# Fitting a nanobody to a PadR helix

A tryptophan, with its broad ring and hydrogen-bonding NH, sits among glutamates and aliphatic side chains on a helix of our target, a PadR N-terminal domain-containing transcription regulator from Bacillota. What should a nanobody place against such a surface?

Target sequence: MSRANSLQTEQLTDSAYYILLALIVPRHGYAIMKYIEELTDGEVKIGPATLYTLIKKMQKTGYILLNEDDDDRRKTYQLTAKGEWVITAEIERRLRMARHGNAALHQSKEEASHEKE

Starting nanobody: QVQLQESGGGLEQAGDSLRLSCAASGLTFSLYGAGWFRQAPGKEREFVAYIMRILGSTYYTNSVKGRFTISRDNAKNTVYLQMNSLKPEDTAVYYCARKRRANEDFSPSTFDYWGQGTQVTVSS

All structures and binding changes here are computed predictions, not experimental observations. Numbering runs sequentially along each chain, without an antibody scheme.

At the start, the binder's Y50, M52, Y59, A102, E104 and F106 surround that tryptophan, target W85. CDR2 hydrogen-bonds to target E84, while CDR1 rests against target I91 and E92. Each variant makes a swap in the reference, meaning the best binder so far.

## 1. E104Y

True or false: E104Y, in CDR3, strengthens binding to the target.

Result: False; predicted binding gets weaker.

The glutamate lies against target W85 and hydrogen-bonds to it. With tyrosine, the model finds no reliable placement for the binder, so we cannot inspect new contacts. The ring may be too bulky here. E104 stays.

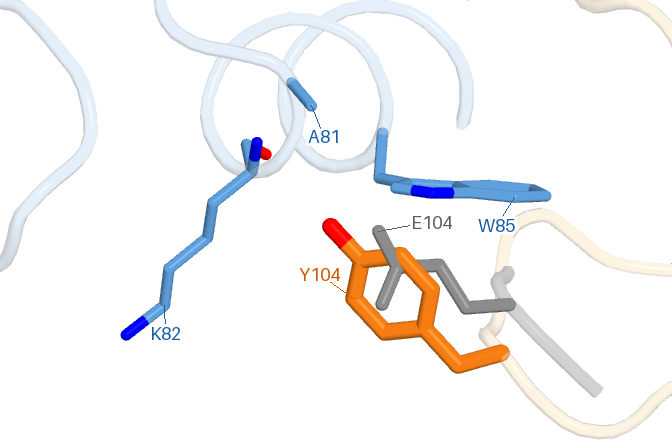
E104Y, with the old side chain gray, the new one orange, and target A81, K82 and W85 blue. Here and below, any dashes link polar atoms that lie close in one sampled model; the text counts only contacts that most of the models share.

## 2. L31M

Does the L31M variant bind the target less well than the reference?

Result: No, it is predicted to bind about as well.

This CDR1 leucine touches target I91 and E92, whereas methionine keeps only I91. Another flexible, hydrophobic side chain seems acceptable but offers no advantage, so leucine remains.

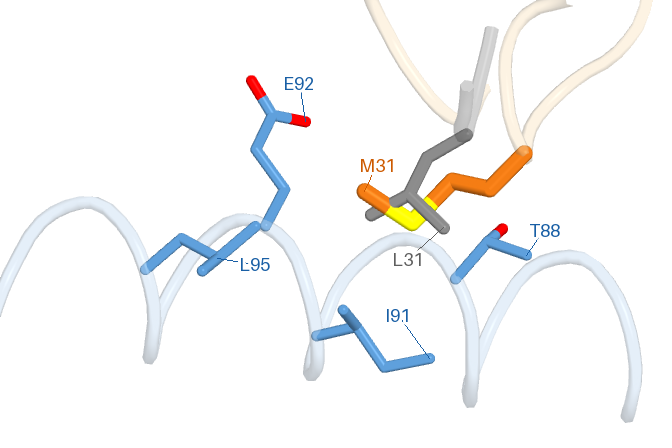
L31M beside target T88, I91, E92 and L95.

## 3. F106I

Does F106I weaken or strengthen the association with the target?

Result: It weakens the modelled association.

F106 in CDR3 sets its ring against target W85. The isoleucine variant yields no trustworthy pose, but a shorter, branched side chain plausibly covers the tryptophan less well than a flat ring does. We keep phenylalanine.

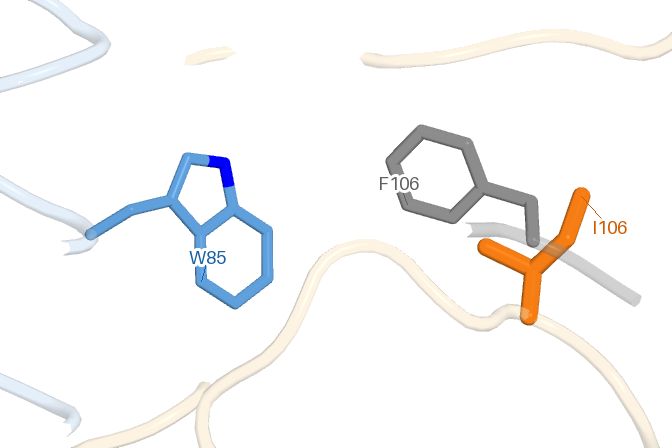
F106I beside target W85.

## 4. L55W

What happens to binding when the nanobody carries L55W?

Result: Binding is expected to deteriorate.

L55 in CDR2 nestles against target L79 and E84, and its backbone hydrogen-bonds to E84. The variant's arrangement is uncertain. Perhaps the much larger tryptophan cannot fit while the backbone holds that position. Leucine stays.

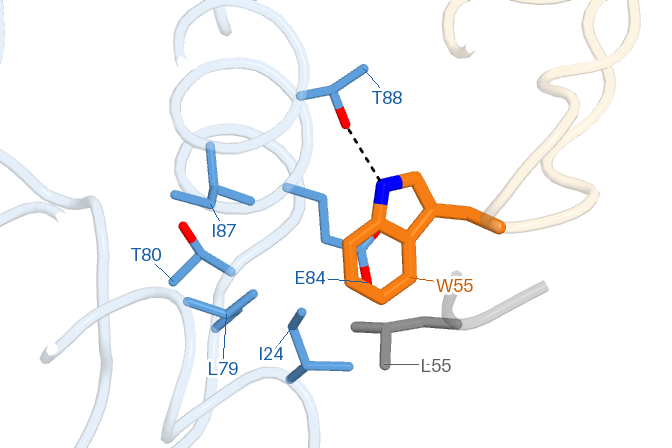
L55W among target I24, L79, E84 and their neighbors.

## 5. Y59M

True or false: Y59M tightens binding.

Result: False; computed binding is weaker.

Y59 in CDR2 both packs against target W85 and hydrogen-bonds to it. Methionine has neither ring nor hydroxyl, which may explain the loss, although there is no dependable structure to check. The swap is dropped.

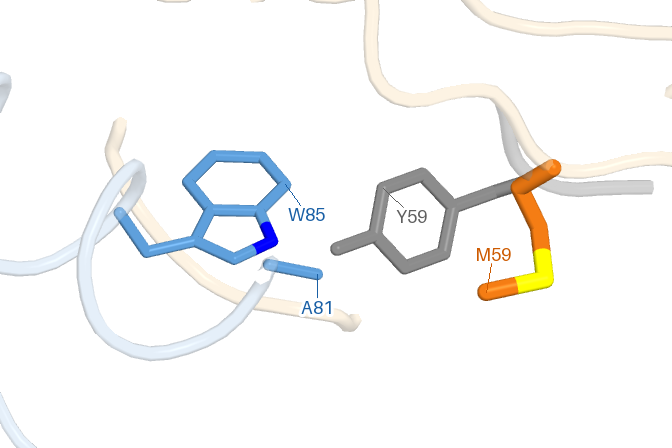
Y59M near target A81 and W85.

## 6. S57A

Does the S57A variant bind less well than the reference?

Result: No, about equally well in the prediction.

Alanine removes this CDR2 serine's hydrogen bond to target E84 and makes no lasting contact itself. Meanwhile, the backbone of binder R53 gains a hydrogen bond to E84, possibly compensating. The reference keeps serine.

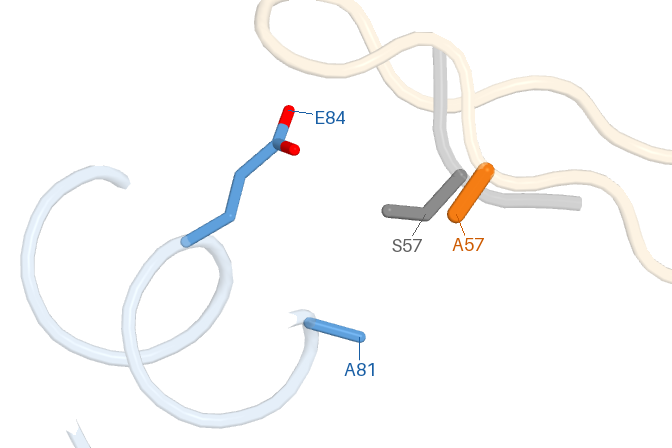
S57A near target A81 and E84.

## 7. Y59R

Does Y59R weaken or strengthen the association?

Result: It is predicted to weaken it.

Again we replace the tyrosine that lies against and hydrogen-bonds to target W85, and again no convincing pose emerges. Since neither hydrophobic methionine nor hydrogen-bonding arginine substitutes for it, the aromatic ring probably matters. Tyrosine remains.

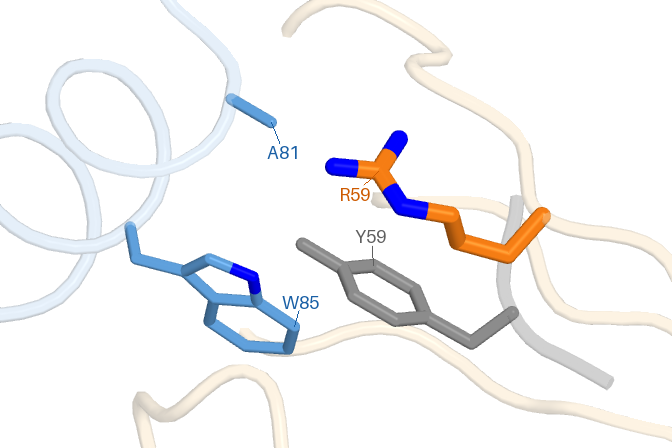
Y59R near target A81 and W85.

## 8. Y32L

What happens to binding with Y32L in CDR1?

Result: Predicted binding improves.

Tyrosine leans on target E92, whereas leucine meets target T88, and the backbone of binder L31 gains a hydrogen bond to E92. The smaller side chain may suit the threonine's methyl group and let the loop settle against the helix. Y32L enters the reference.

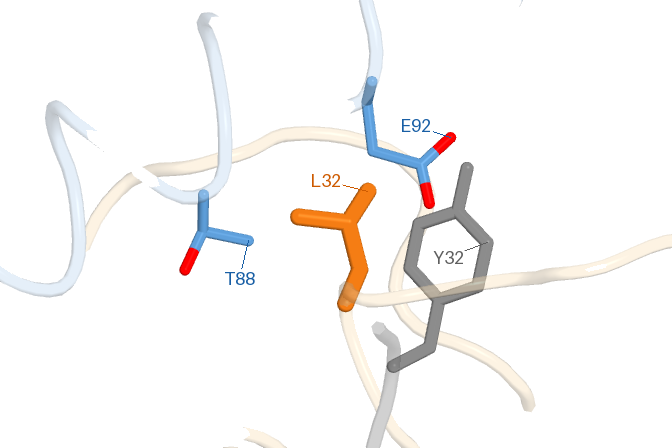
Y32L beside target T88 and E92.

## 9. N103F

True or false: N103F strengthens binding.

Result: False; modelled binding is essentially unchanged.

The CDR3 asparagine only grazes target W85. Phenylalanine reaches target Q8 instead, and binder G56 gains a backbone hydrogen bond to target E84. These added contacts bring no clear benefit, and asparagine stays.

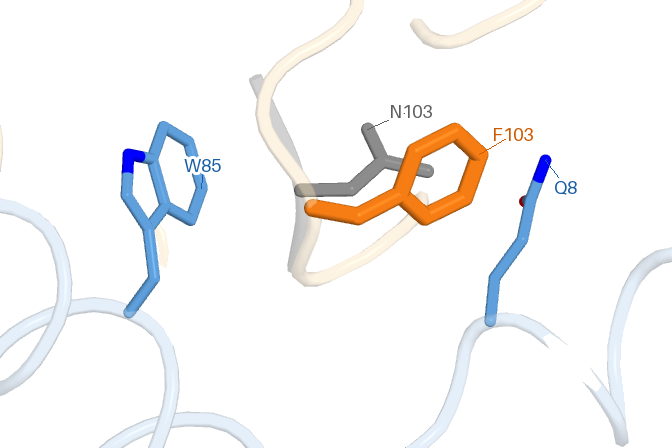
N103F with target Q8 and W85, the old binder overlaid on the new pose.

## 10. E104P

Does the E104P variant bind less well than the reference?

Result: No, it is predicted to bind better.

Proline gives up the hydrogen bond to target W85 but still rests against it. Binder G56 and S57 gain backbone hydrogen bonds to target E84, although binder R101 now approaches the similarly charged target R96. Recall the tyrosine tried here: compact proline may fit where that ring does not, while also stiffening CDR3. The reference becomes Y32L+E104P.

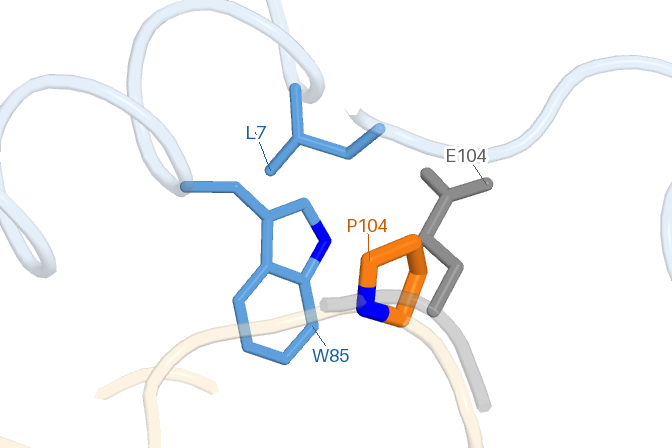
E104P with target L7 and W85, the old binder overlaid on the new pose.

## 11. D105E

Does D105E weaken or strengthen the association?

Result: It does neither, by the model's estimate.

Neither acid keeps hold of the target from this CDR3 position. Elsewhere, binder S57 loses its backbone bond to target E84, and binder R101 loses both its packing and its like-charge encounter with target R96. These effects may cancel. Aspartate remains.

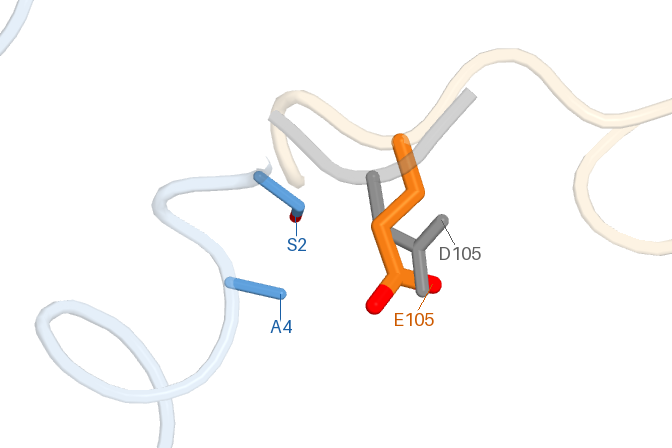
D105E with target S2 and A4.

## 12. R101E

What happens to binding when CDR3 carries R101E?

Result: Binding is expected to stay level.

Reversing the charge removes the positive pairing with target R96, but also the packing there, and the glutamate merely brushes target W85. Binder A102 loses contact with target W85 and T88. Lost packing may offset any electrostatic relief, and arginine stays.

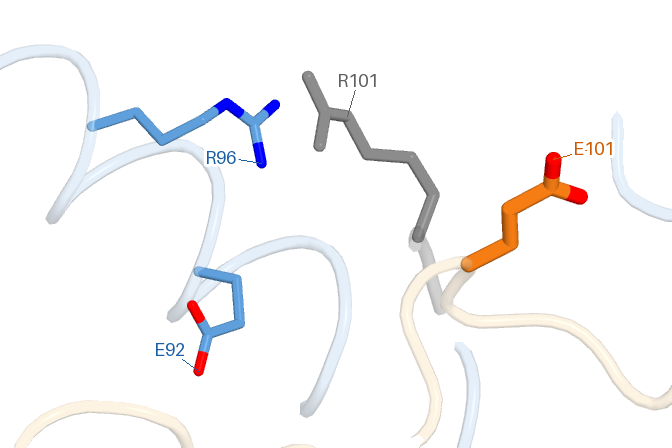
R101E with target E92 and R96.

## 13. R53G

True or false: R53G, in CDR2, strengthens binding.

Result: True, computed binding improves.

Arginine and glycine alike hardly reach target E84, so local contacts do not explain the gain. Farther away, binder L31 gains packing against target T88 and E92. Glycine's backbone freedom, or the removal of a bulky charged group, may help the loops seat. The reference becomes Y32L+R53G+E104P.

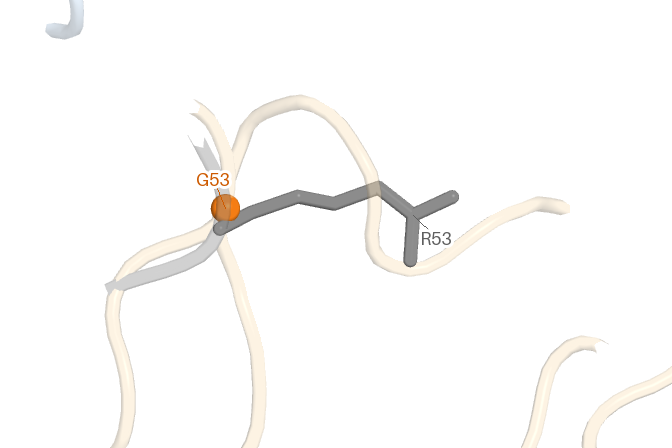
R53G, with no target residue close enough to be drawn.

## 14. L55R

Does the L55R variant bind less well than the reference?

Result: Yes, less well according to the prediction.

Arginine preserves the contacts with target L79 and E84, including the backbone hydrogen bond, but misses target I24, which leucine now touches. Together with L55W, this suggests a hydrophobic niche sized for leucine, which we keep.

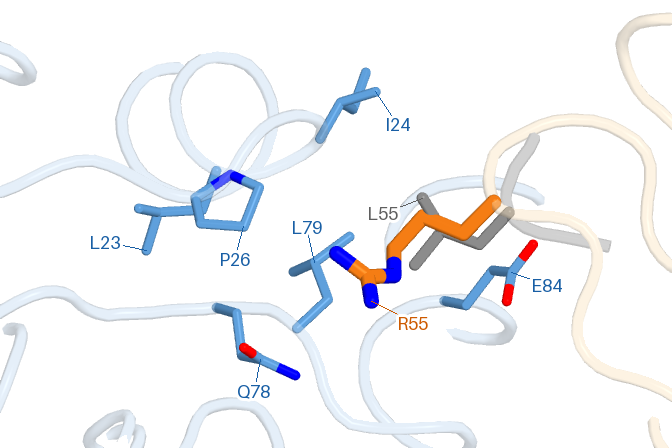
L55R among target I24, L79, E84 and their neighbors.

## 15. L31Y

Does L31Y weaken or strengthen the association?

Result: It weakens the predicted association.

Leucine spans target T88, I91 and E92. Tyrosine keeps E92 but trades the others for target L95. Binder I54 gains packing against target E84, and binder A102 a backbone hydrogen bond to E92, evidently without making up the difference. The tolerated methionine retained I91, hinting that this contact matters. Leucine stays.

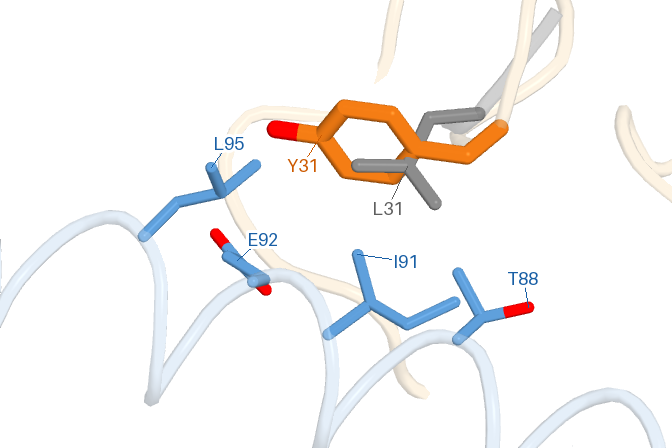
L31Y beside target T88, I91, E92 and L95.

## 16. I54F

What happens to binding when CDR2 carries I54F?

Result: Modelled binding deteriorates sharply.

Isoleucine fits against target I24 and T88 while its backbone hydrogen-bonds to target E84. Phenylalanine touches all of these, yet that bond disappears. The ring probably pushes the backbone out of position. The swap is discarded.

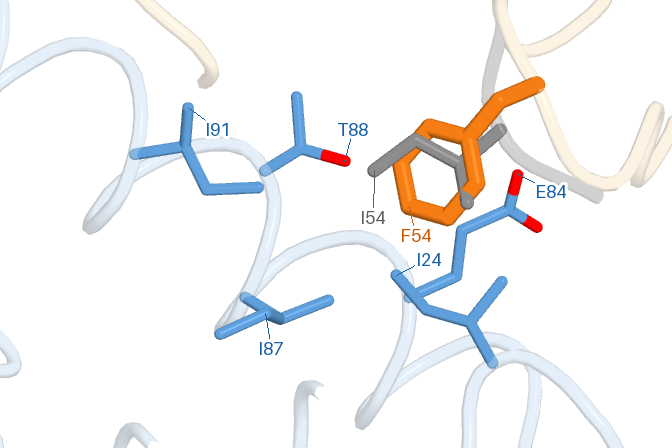
I54F among target I24, E84, I87, T88 and I91.

## 17. S57L

True or false: S57L strengthens binding.

Result: False; predicted binding gets much weaker.

Leucine exchanges serine's hydrogen bond to target E84 for contact with target A81, and binder G56 loses its backbone bond to E84 too. Alanine also lacks the hydroxyl and is tolerated, albeit in an earlier reference, so bulk disturbing the CDR2 turn is the likelier cause. Serine stays.

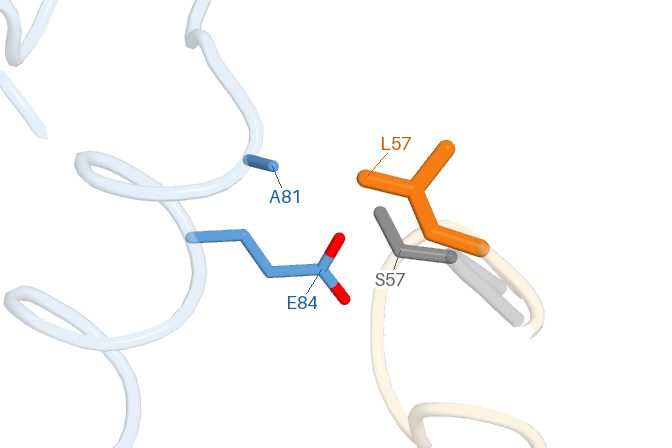
S57L near target A81 and E84.

## The resulting design

The best design carries Y32L+R53G+E104P. It is predicted to bind far better than the starting nanobody, with moderate confidence in the modelled interface.

Final sequence: QVQLQESGGGLEQAGDSLRLSCAASGLTFSLLGAGWFRQAPGKEREFVAYIMGILGSTYYTNSVKGRFTISRDNAKNTVYLQMNSLKPEDTAVYYCARKRRANPDFSPSTFDYWGQGTQVTVSS

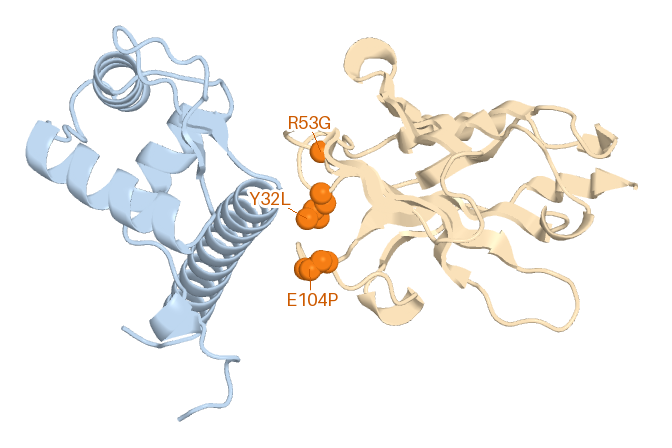
The final complex, with the target pale blue, the binder pale orange and the swaps Y32L+R53G+E104P as orange spheres.

## What does this target want?

First, the predictions favor enclosing target W85. On the binder, keep aromatic Y59 and F106 and a compact proline at 104. Y50, M52, K99 and A102 complete the enclosure, though no swap tests them.

Second, they favor a CDR2 backbone that can hydrogen-bond to target E84. That means medium-sized aliphatic side chains at binder 54 and 55, covering the patch around target I24 and L79, a small residue at 57, and glycine over arginine at 53.

Third, they favor leucine over tyrosine at binder 31 and 32, with L31 lying across target T88, I91 and E92. Neither L32 nor G53 is a steady contact in the final model, so their benefit may be indirect.

The predictions argue against aromatic bulk at binder 31, 54, 55 and 104, arginine at 55, leucine at 57, and removing the rings at 59 and 106. The largest predicted losses come from enlarging 54 or 57, where the binder gains packing but gives up hydrogen bonding to target E84.